Q: The target is the large polyvalent protein associated domain-containing protein from Microbacteriaceae, possibly a single domain of it.

Target sequence: MSTMIPTKDVAKLLRTELRAAFPGVKFTVRCSTGTASAWMNVSWADGPTTGQVDEIAGRFEGRKFNGMTDSYDHQGSVLIAGQGAAMPEEVVYGCDGILTARTFTAAGHLEAQRVIETDSSIPYVRVCDEDGNLLKGAGNLIRPGDEVQIAGHGYSDWMDVHQAAHLALYERDLTPARTK

Starting minibinder: MRLKKLLYKLMENKKLTKKQAMGFFEYIVSVFNEDQDNGKLDDKEYKEMKKLLKKYKKEIIKMP

Co-folded model of the target and the binder:
């Protein structure tokens, strides 16, 4: 018989791991409420990529999608070290899924613009002004008429400046280097 | 609601690479979090949207 760690306690464990892995980055870990829903959202500004964060967060998901069977594989229980010489304890994380998302500050938008203008593999677009404010027409949601043209890839009909910034920065770690 | 339309529009775009799809997904999740923080989603909308986002993340993972 295994012990299930409640979603709130899984969130505490996740916050601890993220703080250890990315010191100086403020993570918001938000649990769902209500009936037995065991989901979390993780967000942060600039900082590490979602790939870096997903590597840590994925350890706490209790289910994993299996693309070969088009179904969910239950990850089952996890063994954790017992205190002292005690036998490892078998636990199950009470977490059905973790959604991670990075947001960008004005500094992040300016970096996206620099990347767009210097990386020829990325469709050219202007996403922000000189101060890092996203350009007019870039709402919080994609709508017809809010999109900007992005040359070279056929995205111009529906990509807005937010999507362009996220595309430019998806693989770029924005965490400042530590000063010795 | 508008987030659902955005997500479905993204899911219909077959020209995206896996990395591009993950980048756009990241943006959609950030808007979802902001809307919840600002009280723009009731409990039913919030739970429905989480289920859709989890499903789409799994579809992106299946991409080559």
């Amino acid at each position: 018989m295994s012990t299930m760690i409640p979603t709130k306690d899984v969130a505490k464990l996740l916050r601890t791991e993220l703080r250890a892995a990315f010191p100086g980055v403020k993570f918001t870990v938000r649990c769902s409420t209500g009936t037995a829903s065991a989901w979390m959202n993780v967000s942060w500004a600039d900082g590490p990529t979602t790939g870096q964060v997903d590597e840590i967060a994925g350890r706490f998901e209790g289910r994993k999608f299996n693309g070969m069977t088009d179904s969910y594989d239950h990850q089952g229980s996890v063994l954790i070290a017992g205190q002292g010489a005690a036998m490892p304890e078998e636990v199950v994380y009470g977490c059905d899924g973790i959604l991670t998302a990075r947001t960008f500050t004005a500094a992040g938008h300016l970096e996206a613009q620099r990347v767009i203008e210097t990386d020829s593999s990325i469709p050219y677009v202007r996403v922000c002004d000189e101060d890092g404010n996203l350009l007019k027409g870039a709402g919080n949601l994609i709508r017809p008429g809010d999109e900007v043209q992005i040359a070279g890839h056929g995205y111009s009909d529906w990509m807005d400046v937010h999507q362009a910034a996220h595309l430019a920065l998806y693989e770029r770690d924005l965490t400042p280097a530590r000063t010795k | 609601m508008r987030l659902k339309k955005l997500l479905y529009k993204l899911m219909e775009n077959k020209k995206l690479t896996k990395k591009q799809a993950m980048g756009f997904f990241e943006y959609i999740v950030s808007v979802f979090n902001e809307d919840q923080d600002n009280g723009k989603l009731d409990d039913k909308e919030y739970k429905e949207m989480k289920k859709l986002l989890k499903k789409y993340k799994k579809e992106i993972i299946k991409m080559p």

A: Every structure and binding outcome here is computed, and none is measured.

Q: What does V29I do, in the binder's second helix?

A: Predicted binding is essentially unchanged. Neither version settles into a reliable position on the target, so the starting design stays the running best.

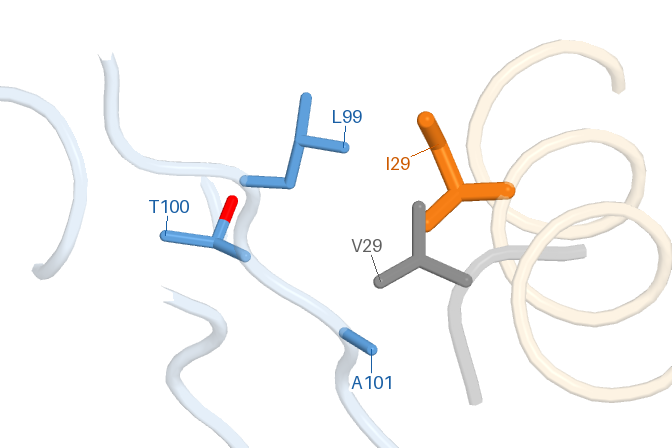
V29I near target L99, T100 and A101, with the old side chain gray, the new one orange and target residues blue. Only one of the repeated predictions is pictured each time, with dashes for its possible hydrogen bonds; a bond that most other predictions lack is treated as absent in the text.

Q: And K15F, in a binder loop?

A: It makes little difference to computed binding. With lysine or phenylalanine, the binder's placement remains uncertain, and the swap is dropped.

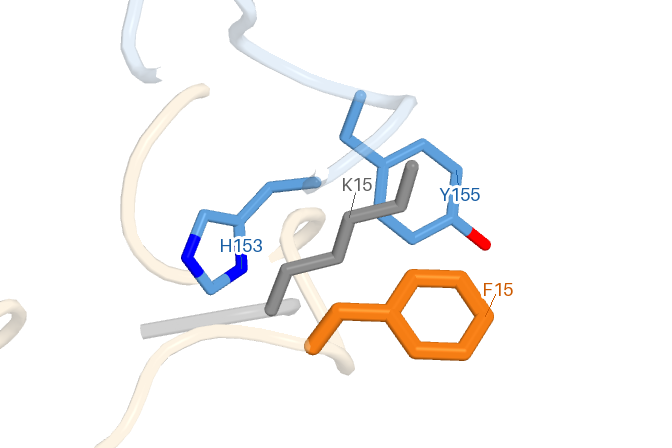
K15F with target H153 and Y155.

Q: What about K47L, in the third helix?

A: Predicted binding is improved, making this the running best. A credible complex appears, with the leucine against target T35, A36 and W39. That largely nonpolar patch probably suits leucine better than a charged lysine.

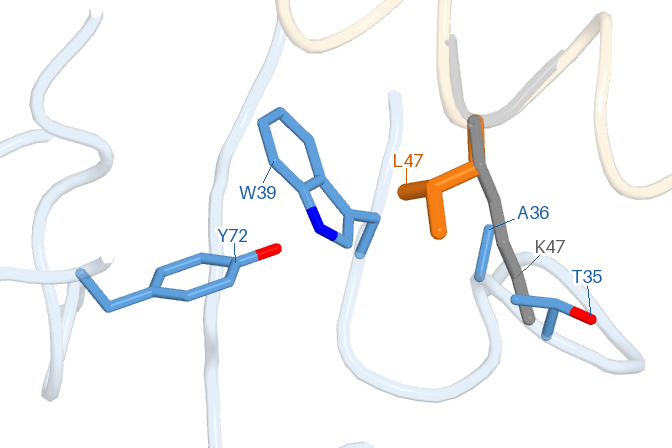
K47L by target T35, A36 and W39, with the old binder overlaid on the new pose.

Q: How does K54R fare, further along that helix?

A: Computed binding goes down, so lysine stays. Both side chains lie against target W39 and form a salt bridge with E61, but arginine hydrogen-bonds to the target backbone at D96 instead of I98. The binder shifts, and its Q36 loses a hydrogen bond to target N41. The bulkier tip may fit less well despite the same charge.

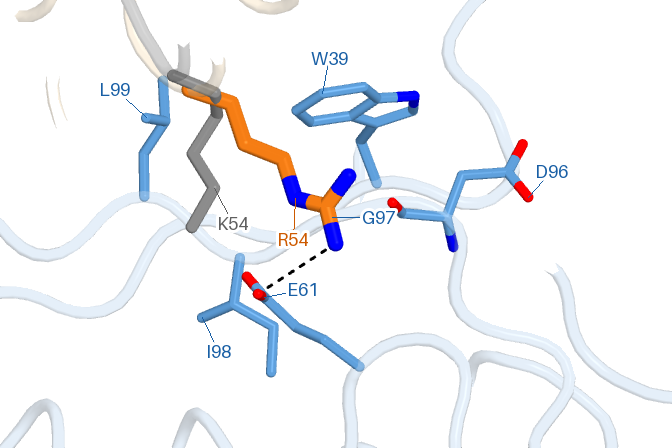
K54R among target W39, E61, D96 and I98.

Q: What happens with E26P, in the second helix?

A: It is a far poorer predicted binder and is discarded. The glutamate hydrogen-bonds to target T50 and H166, whereas the proline version has no dependable placement. Proline cannot make those bonds and may also distort the helix.

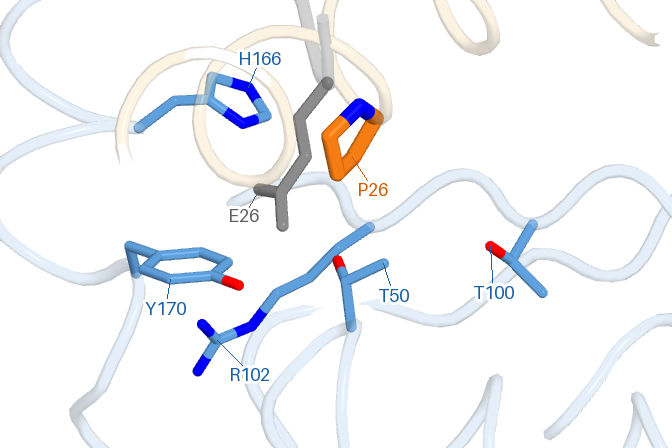
E26P near target T50 and H166.

Q: What about L16V/D43S, in a loop and the third helix?

A: The pair scores below the running best and is dropped. Valine reaches target I150, where leucine has no steady partner. The aspartate only grazes target T33 through T35, while serine's backbone hydrogen-bonds to T35. These gains don't explain the decline.

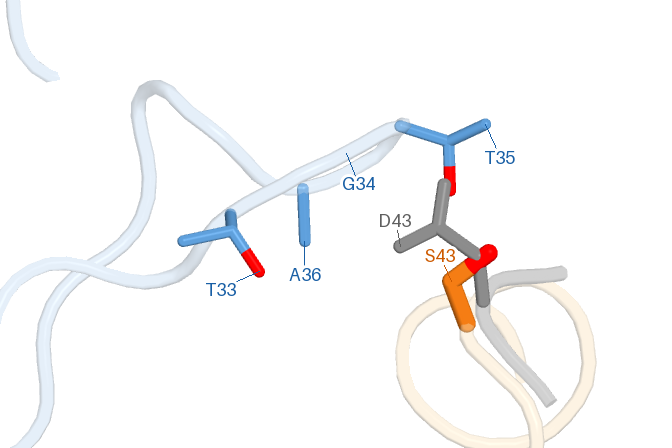
D43S beside target T33, G34 and T35.

Q: And K51L, in the third helix?

A: Predicted binding is reduced, so lysine remains. Its long chain rests on target W39 and F65, while leucine only brushes W39. Despite gains along the second helix, binder K54 and K57 lose hydrogen bonds to target I98 and T100, which may account for the drop.

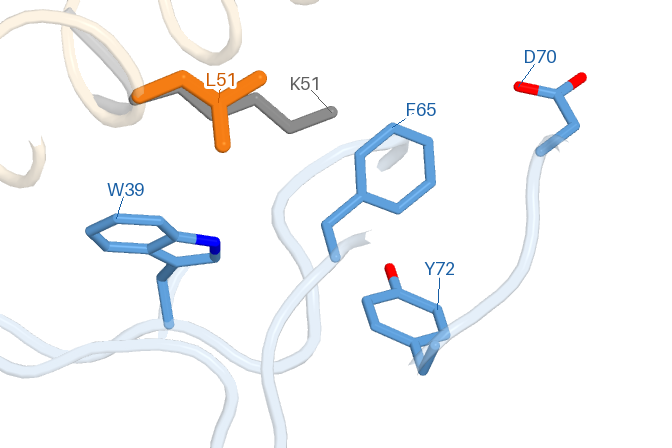
K51L with target W39, F65 and Y72.

Q: How does E26Q/Y27F do, in the second helix?

A: Computed binding falls sharply, and neither swap is kept. The glutamate's bonds to target T50 and H166 and the tyrosine's contact with H162 and Q163 give way to an uncertain placement. Losing the charge, the hydroxyl or both could be responsible.

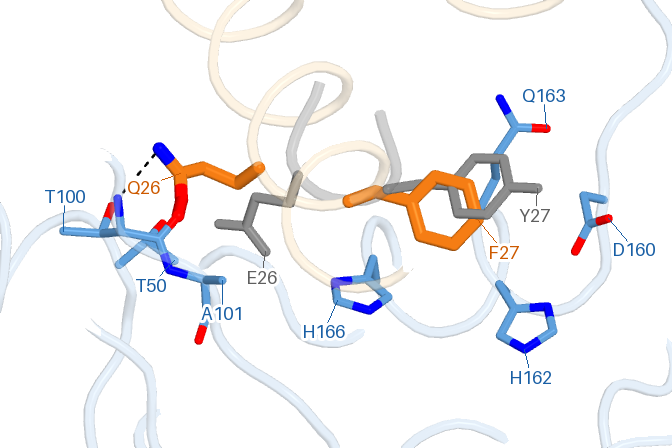
E26Q/Y27F near target T50, H162, Q163 and H166.

Q: What comes of Q36V/K50Q, in the second and third helices?

A: This is a better predicted binder and becomes the running best. Valine gives up a hydrogen bond to target N41 and just skims R30. Glutamine keeps the lysine's contacts with target W39 and N41, trades a bond to S32 for one to the M40 backbone, and reaches L99. The binder shifts, settling its Y46 against target S32, W39 and N41. A snugger third helix may be the benefit, though neither swap can be credited alone.

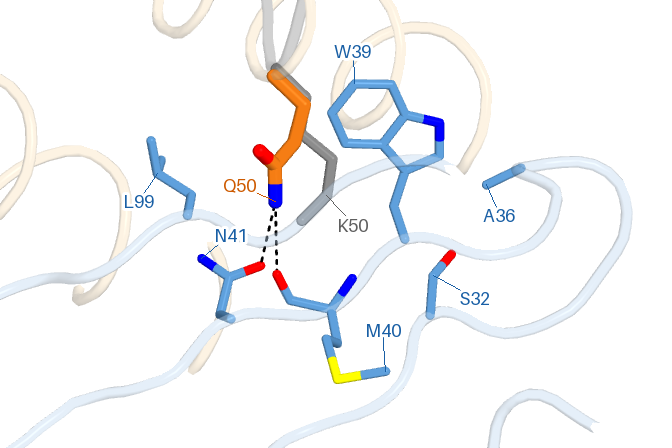
K50Q among target W39, M40, N41 and L99.

Q: And F32L, in the second helix?

A: Predicted binding is greatly reduced, so phenylalanine stays. Its ring lies against target L99, which leucine hardly reaches. The binder moves, its Y46 leaving target W39 and N41 and its Q50 losing the bond to N41. The ring seems to brace the neighbouring helix's contacts.

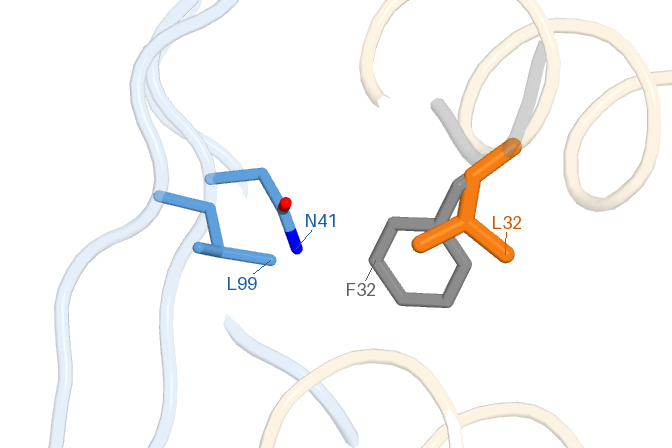
F32L with target N41 and L99.

Q: What does V29A do, in the same helix?

A: Computed binding goes up substantially, giving a new running best. Valine presses against target L99 and A101, while alanine touches that strand only lightly. Binder N33 and V36 now reach target N41, and N33 hydrogen-bonds to S43. A smaller side chain probably lets the helix sit closer, consistent with isoleucine offering nothing earlier.

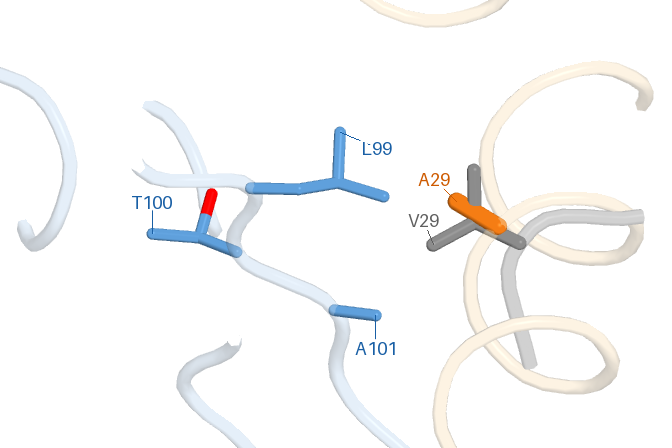
V29A facing target L99, T100 and A101.

Q: What about E26L/S30H/K51M, across the second and third helices?

A: It scores far below the running best and is discarded. Before the swaps, the glutamate hydrogen-bonds to target T50, the serine skims A101 through T103, and the lysine rests on W39 and F65. Afterwards, the placement is unreliable. Losing the glutamate is a plausible cause, but this step cannot isolate it.

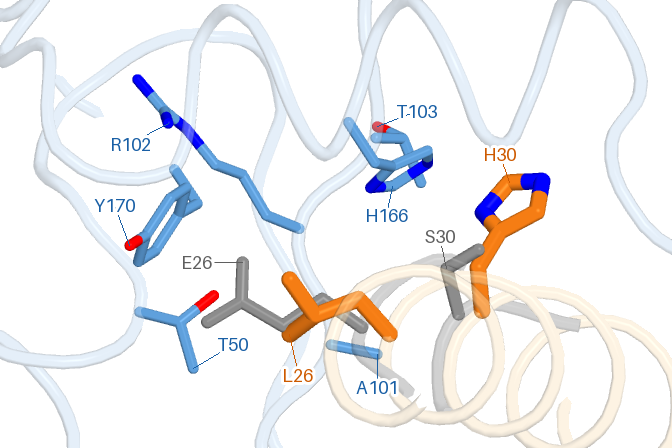
E26L/S30H near target T50, A101, R102 and H166.

Q: And G23A/Y46E/K58R, in those same helices?

A: Predicted binding is improved, and all three carry forward. Alanine nestles against target H166, L167 and Y170, where glycine makes only slight contact. Glutamate gives up tyrosine's broad packing for a salt bridge with target R30 and a hydrogen bond to S32. Arginine keeps lysine's bond to the target F65 backbone. The binder shifts, and its K19 pairs with target E171. Better filling and charge pairing may both contribute.

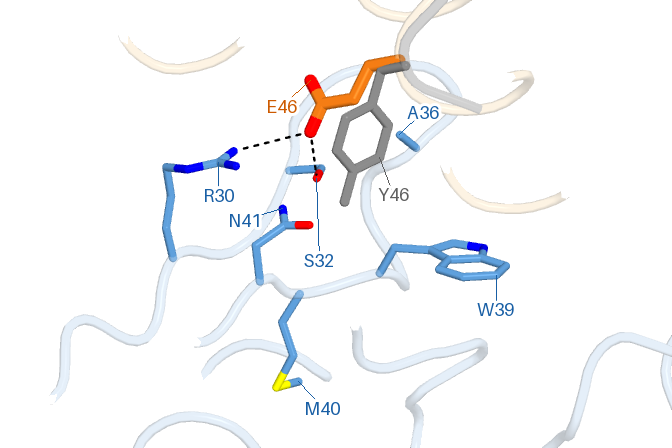
Y46E with target R30, S32, W39 and N41.

Q: How does A23I/F24H fare, in the second helix?

A: It is a much poorer predicted binder and is dropped. Isoleucine touches the same target residues as alanine. Histidine hydrogen-bonds to target Q163 but loses phenylalanine's packing there and on M159. Binder K19 and Q20 also leave target L167, so crowding, lost nonpolar contact or both may be responsible.

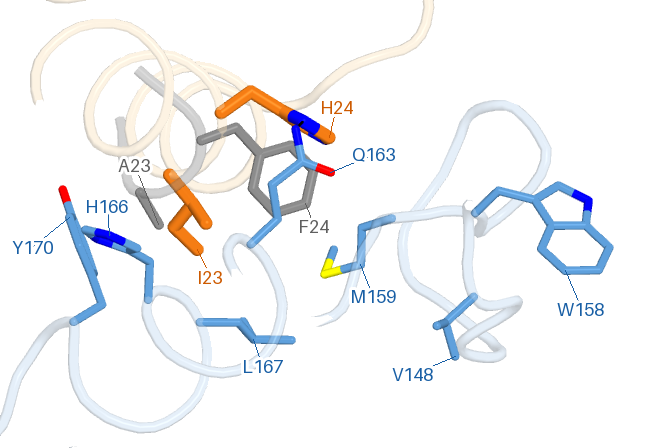
A23I/F24H by target M159, Q163, H166, L167 and Y170.

Q: What does K51L do on the current running best?

A: Predicted binding is about unchanged, and lysine is retained. Leucine exchanges contact with target F65 and Y72 for W39, while binder D43 loses bonds to target T35. Since this swap lowers computed binding in the earlier design, its cost apparently depends on its surroundings.

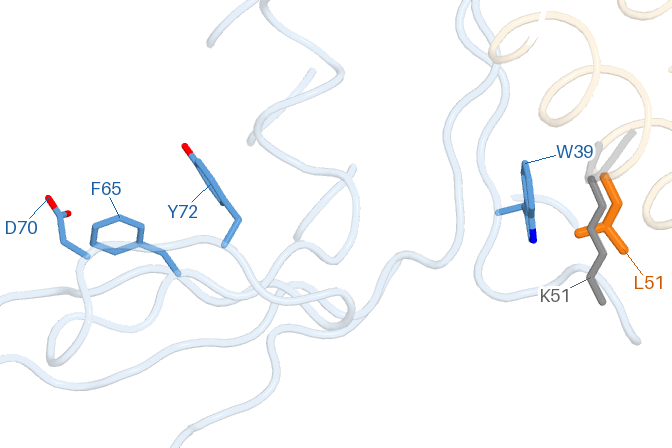
K51L near target W39, F65 and Y72.

Q: What about F24I/E46D, in the second and third helices?

A: Computed binding goes down, so neither is kept. Isoleucine still meets target M159 and Q163, and aspartate still pairs with R30 and S32. However, binder E26 leaves target Y170, and binder A29 leaves target A101. Shorter side chains may reach the same partners at some cost to the overall fit.

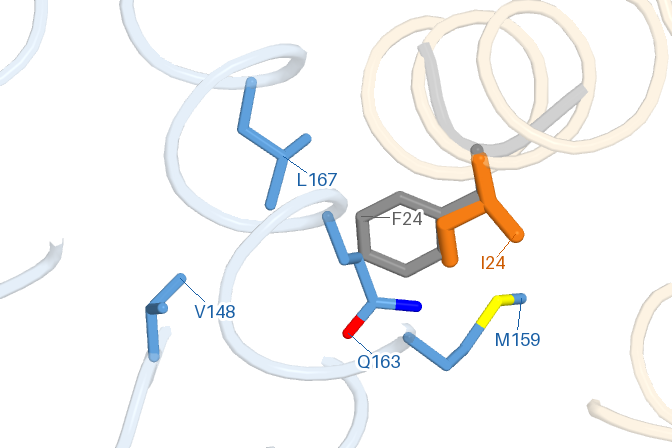
F24I with target M159, Q163 and L167.

Q: And D43S alone, in the third helix?

A: It scores about level with the running best, which stands. Serine keeps the contact with target G34 and the backbone bond to T35, so aspartate's other bonds to T35 look dispensable. That hints at L16V as the earlier pair's problem, although the surrounding design differs.

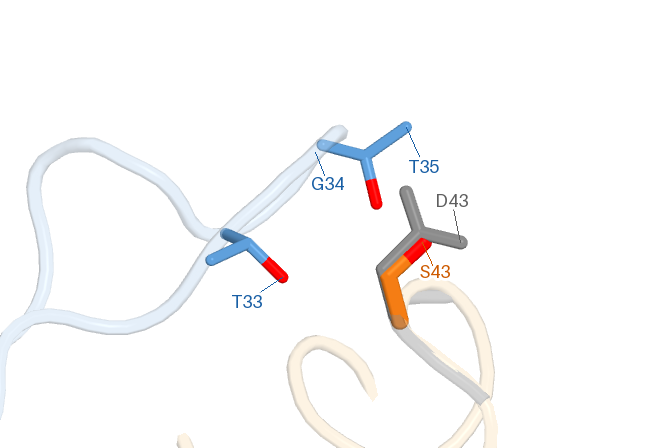
D43S next to target G34 and T35.

Q: What comes of K9Q/M22N/E26Y, in the first and second helices?

A: Predicted binding is heavily reduced, and the swaps are dropped. Binder position 9 has no steady partner either way. Asparagine keeps methionine's contact with target Y170 and adds a hydrogen bond. Tyrosine bonds to target D54 but loses glutamate's bonds to T50 and H166, while binder A29 and N33 leave target A101. Losing those glutamate bonds may matter most, though the swaps come together.

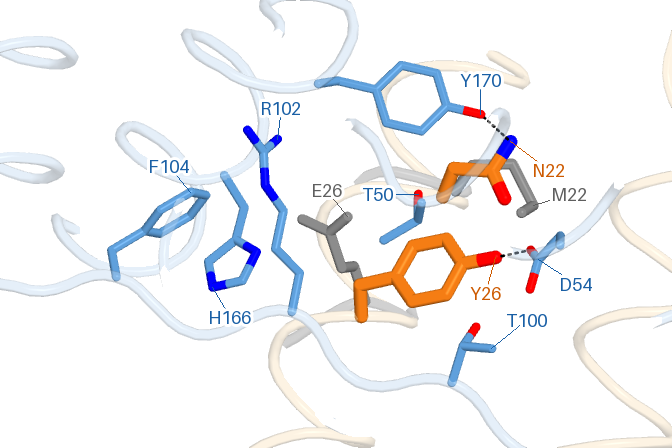
M22N/E26Y among target T50, D54, H166 and Y170.

Q: Which design is best overall?

A: The one carrying G23A/V29A/Q36V/Y46E/K47L/K50Q/K58R. It is a far better predicted binder than the start, with a confidently modelled interface.

Final sequence: MRLKKLLYKLMENKKLTKKQAMAFFEYIASVFNEDVDNGKLDDKEELEMQKLLKKYKREIIKMP

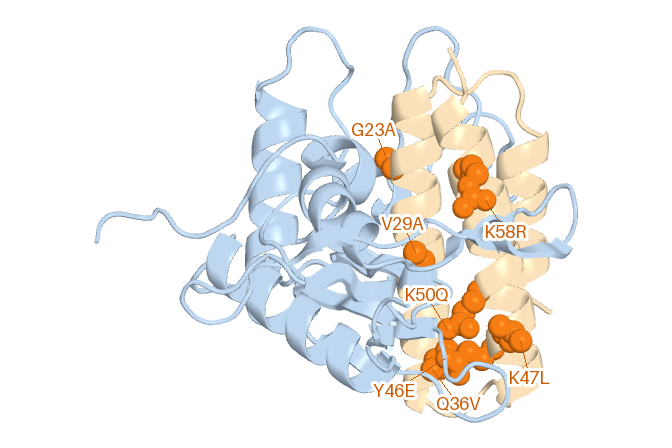
The final complex, with the target pale blue, the binder pale orange and side chains that differ from the start as orange spheres.

Q: What does this target want from a binder?

A: The predictions favor two helices sharing the interface. On the binder's second helix, they favor glutamate at 26, bonding to target T50 and H166. Every design replacing it scores far lower, though only proline is tried alone. They also favor phenylalanine at 32 against target L99, and a small alanine at 29 facing A101. Alanine at 23 and aromatics at 24 and 27 suit the surface from target M159 to Y170, on evidence from combined swaps.

On the third helix, they favor leucine at 47 against target W39 and lysine at 54 paired with E61. Glutamine at 50 and glutamate at 46, opposite target R30, also fit, though each arrives with other swaps. Binder position 43 tolerates serine, while leucine at 51 brings no gain.

The predictions argue against losing the glutamate at 26, shrinking the ring at 32, putting bulk at 29, or using lysine at 47 or arginine at 54.